The target was a protein of the vicinal oxygen chelate (VOC) family from Eubacteriales, possibly a single domain of a longer chain. Its site was a patch of strands rich in phenylalanine, bordered by loops. The structures and binding effects described here were predicted by computation, and none was measured experimentally.

Target sequence: MKFLWTTLHVKNLEESITFYSRIISLQVVNRFKAGKGVEIAFMGNGVEGETLVELLEDENHDNVSFGGAVSIGFSITSVEDMMKSLEERNIKIYGGPFETPDALFFFIKDPSGFTVQLFQYK

Starting design, a 79-residue minibinder: GLSPTDYAKDFIRQQPDIPDDPPHKFALRFALTGLAKAYQEKSDPETIEEHIKSFKKIAKTFGLDGEETIKKAKEYFSQ

Here is the predicted structure of the unmutated complex.
Amino acid sequence: MKFLWTTLHVKNLEESITFYSRIISLQVVNRFKAGKGVEIAFMGNGVEGETLVELLEDENHDNVSFGGAVSIGFSITSVEDMMKSLEERNIKIYGGPFETPDALFFFIKDPSGFTVQLFQYK
Amino acid sequence: GLSPTDYAKDFIRQQPDIPDDPPHKFALRFALTGLAKAYQEKSDPETIEEHIKSFKKIAKTFGLDGEETIKKAKEYFSQ
């Protein structure tokens, strides 16, 4: 078996695409309307044929909740630079920053309230 | 015996007032696991002190003392 993607049901597809594109630096791999008020965007990291996150908006189901026990993580090169960029965009830090001898990391919320961890190995 | 990861999980389970969300649970577990591994691997004293400082800082952020946990980790993993 191979990992394919994580699916997120989102509140607003355009806001989520913007977030995962500009903040997380993913790319739209494919985007289409699936009918009955459903629109889907597949977000990848630039490797051909690979998707990391599938974003799904359903106009008929806008009450989205992920619960508190789940998150996804992305590696970053600099916690300091990322936090400065987020401040300029008025994106609040949900938790952190935290530092150990091995890593720096912190947590944010995506536009739908899903927890994203940003992690720098030292 | 417990692994460093299991030791850290047990510590967190004993803290009923800590919110059940990734920032609170992950940060404490990650820091304590790192400290326990440093003792188990017999890392140099400077490295161990850096792990102690980071765990204390994170524990203090969540209103925890952490000193007894550090002492027990040293006893358990240093053999």

The strands contributed Phe98, Phe105, Phe107 and Phe119, and the loops included Gly68 to Ser71, Tyr94, Pro101 and Asp102. The binder faced them with its second and third helices. Each candidate was compared with the parent sequence, meaning the best design up to that point.

The first candidate combined D20H, P22G, P23W and F26L. The binder's loop residue Asp20 had grazed the target's Gly68. In helix 2, Pro22 had rested on Gly68, Ser71, Phe107 and Thr115, Pro23 on Tyr94, Gly95, Phe98 and Phe107, and Phe26 on Phe105, Phe107, Gln117 and Phe119. This binder was predicted to bind far more weakly than the parent sequence. No reliable complex emerged, and the loss could not be assigned to any single edit.

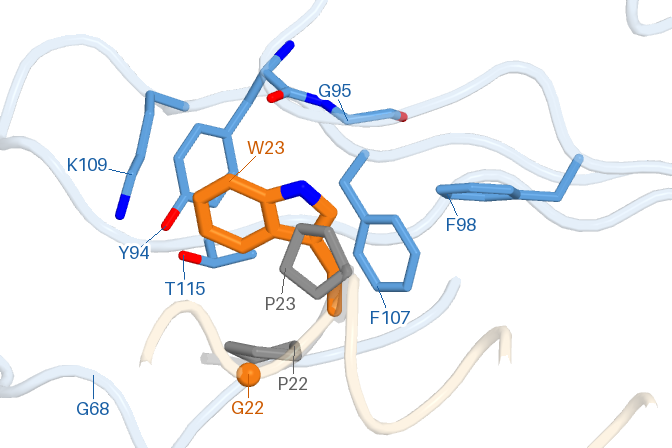
P23W and P22G are overlaid on the earlier design's pose near Gly68, Tyr94, Phe98 and Phe107, with old side chains gray, new ones orange and target residues blue. Only one of the repeated predictions is pictured each time, with dashes for its possible hydrogen bonds; some don't hold up in repeat predictions, and the text doesn't count them.

The next candidate carried P22W, A27L, E50V and S54T. Besides Pro22, it replaced Ala27, which lay against the target's Phe98 and Phe105, and two residues of helix 3: Glu50, which brushed Pro101, and Ser54, which skirted Glu99 to Pro101. The set was likely, relative to the parent sequence, to be severely detrimental to binding. Its placement on the target was uncertain. Larger side chains at 22 and 27 may have crowded the interface, although neither was tested alone.

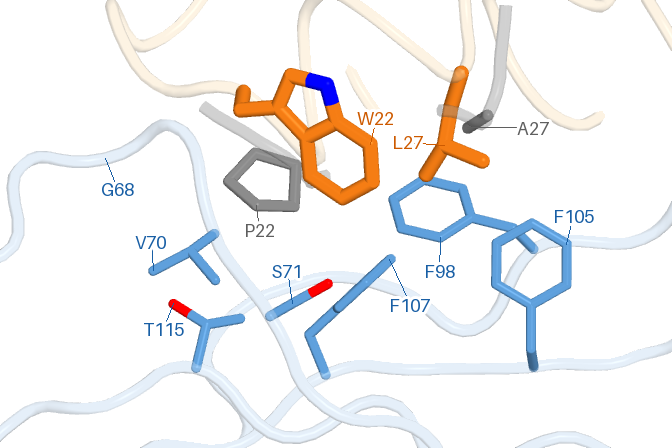
P22W and A27L are shown with the target's Ser71, Phe98, Phe105 and Phe107.

T61S removed a methyl group from a helix 3 threonine that had no lasting contact with the target. Predicted affinity was essentially maintained, and the parent sequence was kept. Ser61 only grazed the target's Phe98, which suggested that the position was peripheral.

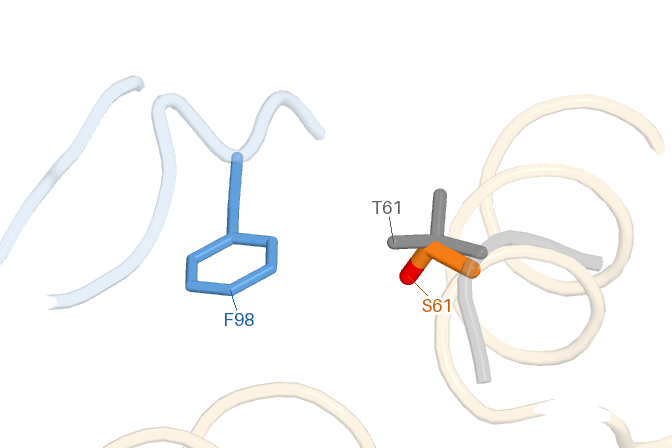
T61S is shown beside the target's Phe98.

F30V replaced a helix 2 ring that sat among the target's Thr100, Ala103, Phe105 and Phe119. Judged against the parent sequence, it conferred greatly diminished binding in the prediction, with no dependable pose. Valine is hydrophobic but short and branched, and probably could not cover the surface that the ring had spanned.

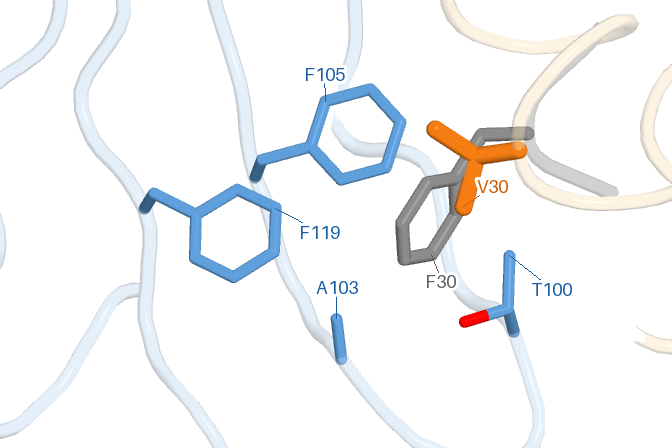
F30V is shown with the target's Thr100, Ala103, Phe105 and Phe119.

P23R put a long, charged side chain in place of the proline that met the target's Tyr94, Gly95, Phe98 and Phe107. Were the binder to take it on, the expected result would be a loss of binding. Arg23 formed a hydrogen bond to the Tyr94 backbone and still lay against Tyr94 and Phe107, while the binder's Phe30 reached Asp102, but the contacts from position 23 to Gly95 and Phe98 disappeared. The hydrogen bond apparently did not repay the cost of fitting a large, flexible, charged group beside aromatic rings.

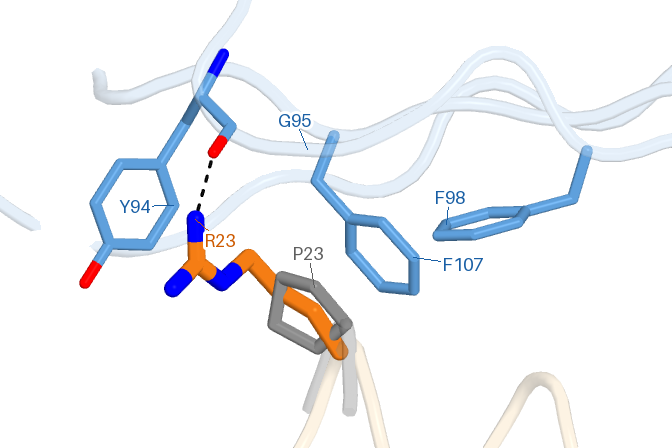
P23R is shown with the target's Tyr94, Gly95, Phe98 and Phe107.

F26N exchanged the ring lying on the target's Phe105, Phe107, Gln117 and Phe119 for a small amide. Where this edit was made, computed affinity fell steeply, and the binder could not be placed with confidence. Asparagine offers little nonpolar surface and is costly to withdraw from water, so it was presumably a poor partner for clustered phenylalanines.

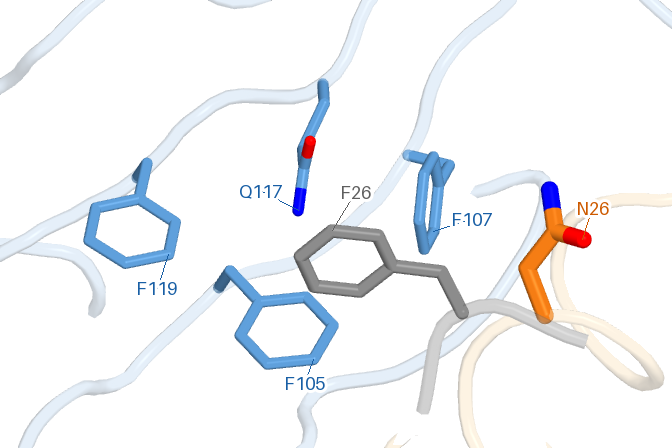
F26N is shown with the target's Phe105, Phe107, Gln117 and Phe119.

F30S substituted a small polar residue for the ring between the target's Thr100, Ala103, Phe105 and Phe119. This binder was also predicted to bind far more weakly than the parent sequence, and had no well-defined pose. Serine probably left even more of the hydrophobic surface uncovered than valine had.

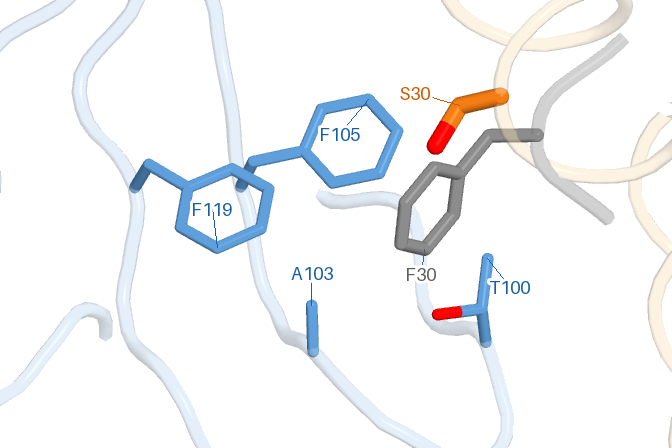
F30S is shown among the target's Thr100, Ala103, Phe105 and Phe119.

F30M offered the same target residues a side chain that was hydrophobic and closer to phenylalanine in size. It was predicted to be strongly detrimental to binding, again without a credible complex. Taken with valine and serine, methionine suggested that hydrophobicity alone was insufficient and that the site favored a flat, rigid aromatic ring.

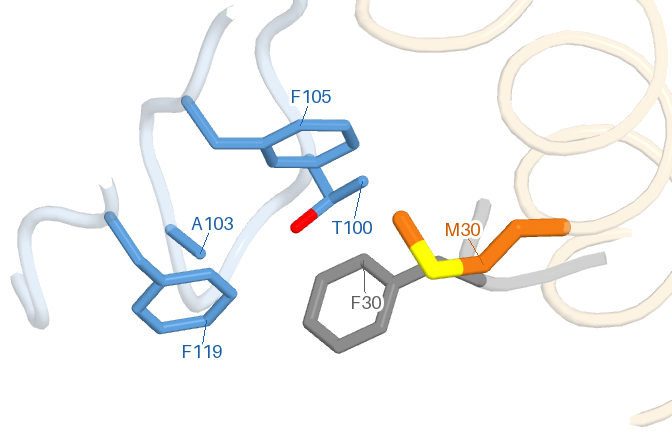
F30M is shown against the target's Thr100, Ala103, Phe105 and Phe119.

A27P altered the small helix 2 residue facing the target's Phe98 and Phe105. Predicted affinity increased, and this candidate became the parent sequence. Pro27 retained both partners, and the binder's Pro22 gained a contact with Ala69. Proline often disrupts helices, but its compact ring packs well on aromatic faces. Here it may have added nonpolar surface with little bulk, or subtly reshaped the early part of the helix.

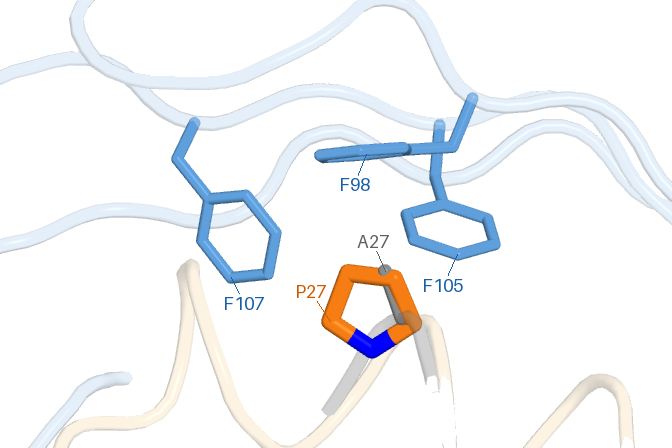
A27P is shown with the target's Phe98, Phe105 and Phe107.

E50W placed tryptophan where the binder's Glu50 now rested on the target's Pro101. Judged against the new parent sequence, it conferred much poorer predicted binding, and no trustworthy pose was found. The indole may have been too bulky for the space beside this loop, although removal of the charge could also have mattered.

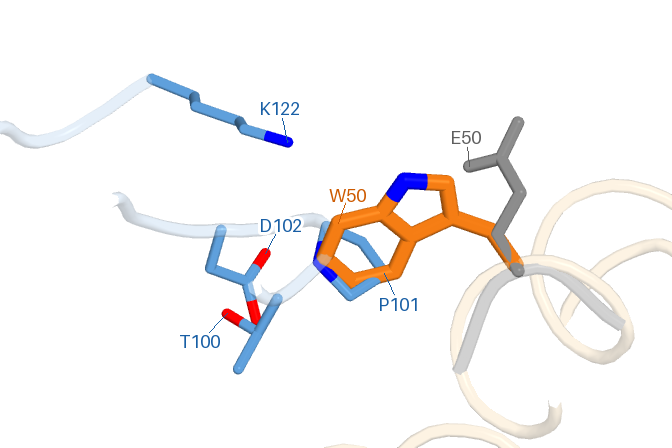
E50W is overlaid on the earlier design's pose beside the target's Thr100, Pro101, Asp102 and Lys122.

P23A trimmed the proline that, in this parent sequence, touched the target's Tyr94 and Phe107. The predicted result was an improvement in binding, and the edit was carried forward alongside A27P. Ala23 kept both contacts, while the binder's Pro27 extended to Phe107 and its Phe30 to Asp102. A smaller residue may have let the helix settle closer to the strands, a reading consistent with the earlier result for arginine.

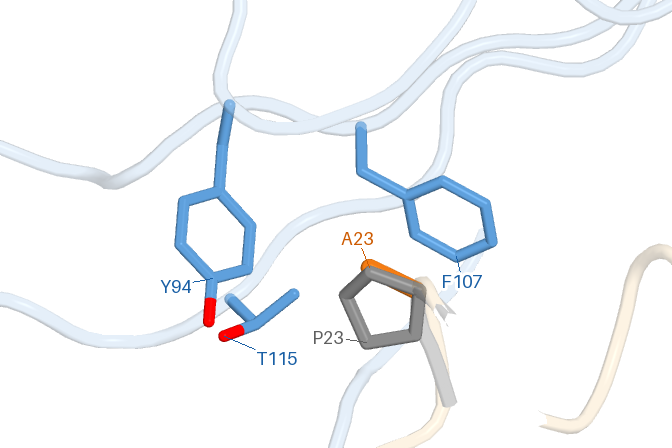
P23A is shown with the target's Tyr94, Phe107 and Thr115.

K25T changed a helix 2 lysine that made no persistent contact with the target. With this edit, computed affinity was about preserved, and the parent sequence stood. Thr25 likewise stayed clear of the target. The binder's Asp21 gained a packing contact with Tyr94, evidently without appreciable benefit.

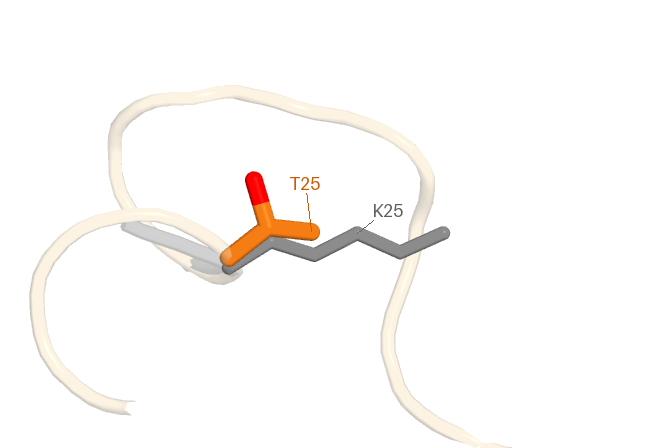
K25T is shown with no target residue close enough to be drawn.

Another candidate joined L2K, D20N, A23V and T61S. Leu2, in a binder loop, had no steady partner, Asp20 brushed the target's Gly68 and Ala69, Ala23 lay against Tyr94 and Phe107, and Thr61 now grazed Phe98. This binder was predicted to bind more weakly than the parent sequence. The edited positions kept the same contacts, but a hydrogen bond from the binder's Asp21 to Tyr94 was lost. The bulkier Val23 or the neighboring Asn20 may have shifted Asp21, though the combination did not distinguish between the edits.

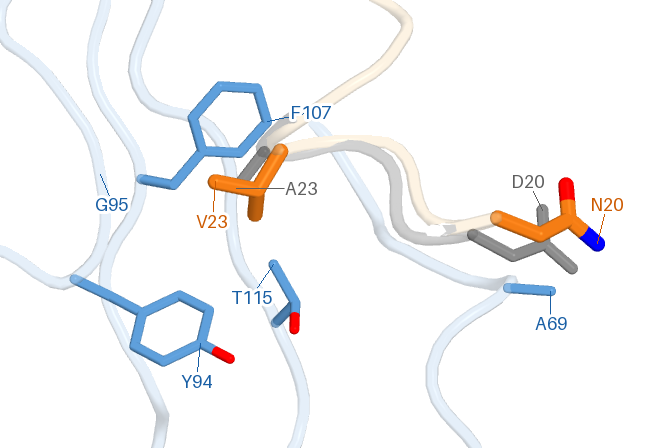
A23V and D20N are shown with the target's Ala69, Tyr94, Gly95 and Phe107.

Y7F in helix 1, K25T in helix 2, D44S in a loop and A59N in helix 3 were then made together, all at positions lacking steady contact with the target. The set was predicted to be beneficial for binding, and all four edits entered the parent sequence. None of the new residues engaged the target. The binder's Asp21 gained packing against Tyr94, but K25T alone had produced that contact without an advantage, so the contacts did not explain the result. An indirect effect on the binder's fold was possible, and no individual edit could be credited.

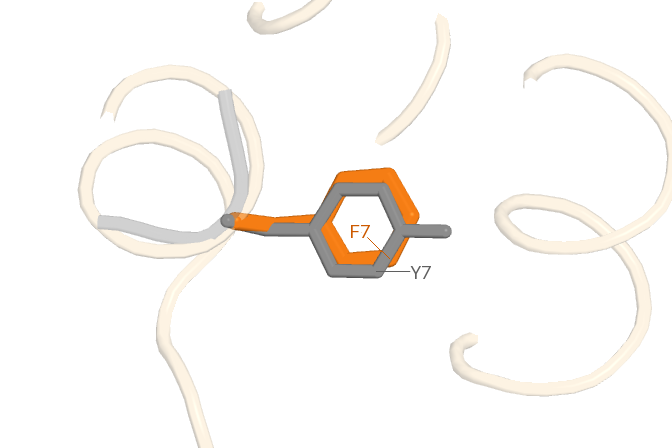
Y7F is shown with no target residue near enough to be drawn.

F62N replaced a helix 3 ring that had come to lie against the target's Phe98. Predicted affinity decreased, and the edit was not retained. Asn62 had no sustained contact with the target, so the decline probably reflected the loss of aromatic packing on Phe98.

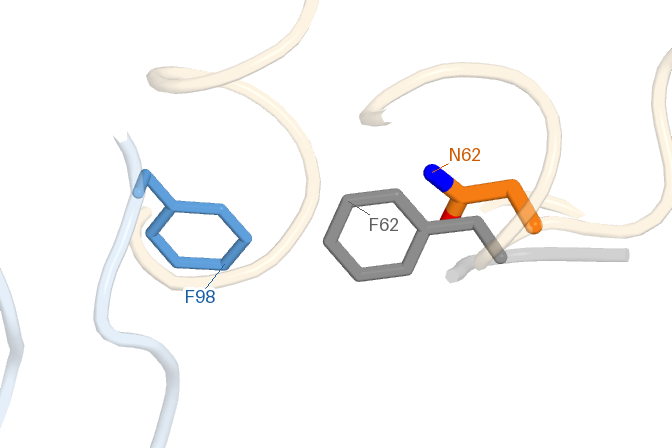
F62N is shown beside the target's Phe98.

S54L enlarged the helix 3 serine that lightly touched the target's Glu99, Thr100 and Pro101. Judged against the parent sequence, it conferred sharply diminished binding in the prediction and left the pose unresolved. Serine's light contact may have marked a narrow gap, with too little room for leucine.

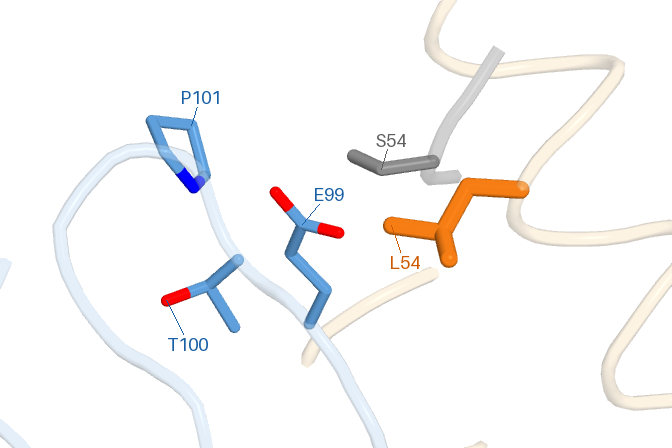
S54L is shown with the target's Glu99, Thr100 and Pro101.

The best design overall therefore carried A27P and P23A together with Y7F, K25T, D44S and A59N. It was predicted to bind far better than the starting design, with a confidently modelled interface.

Final design: GLSPTDFAKDFIRQQPDIPDDPAHTFPLRFALTGLAKAYQEKSSPETIEEHIKSFKKINKTFGLDGEETIKKAKEYFSQ

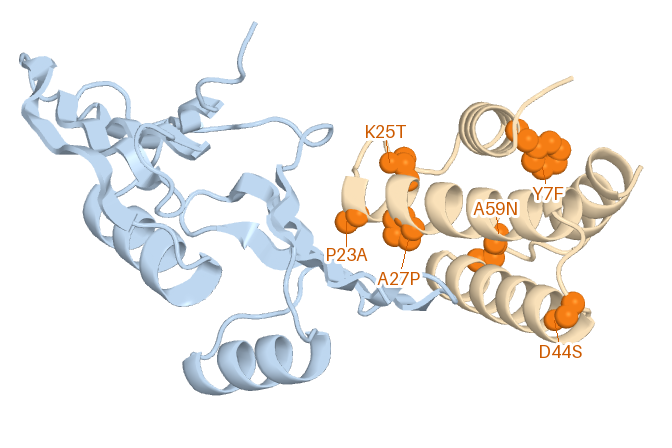
The whole final complex is shown with the target pale blue, the binder pale orange and the side chains that differ from the start as orange spheres.

The predictions favored a binder that met this aromatic site with rings of its own, flanked by compact residues. The binder's Phe26 covered the target's Phe105, Phe107, Gln117 and Phe119, and its Phe30 covered Thr100, Asp102, Ala103, Phe105 and Phe119. Around them, alanine was preferred at 23, against Tyr94 and Phe107, and proline at 27, against Phe98, Phe105 and Phe107. At one edge, the binder's Pro22 lay along Ala69 to Ser71 and its Asp21 hydrogen-bonded to Tyr94, although neither was edited alone. From helix 3, Ile58 and Phe62 supplied nonpolar cover for Phe98, and His51 met Pro101. The predictions argued against replacing Phe30 even with an aliphatic hydrophobe, against a small polar residue at 26 or 62, against a long charged one at 23, and against bulky hydrophobes at 50 or 54, where helix 3 passed the target's Pro101 loop.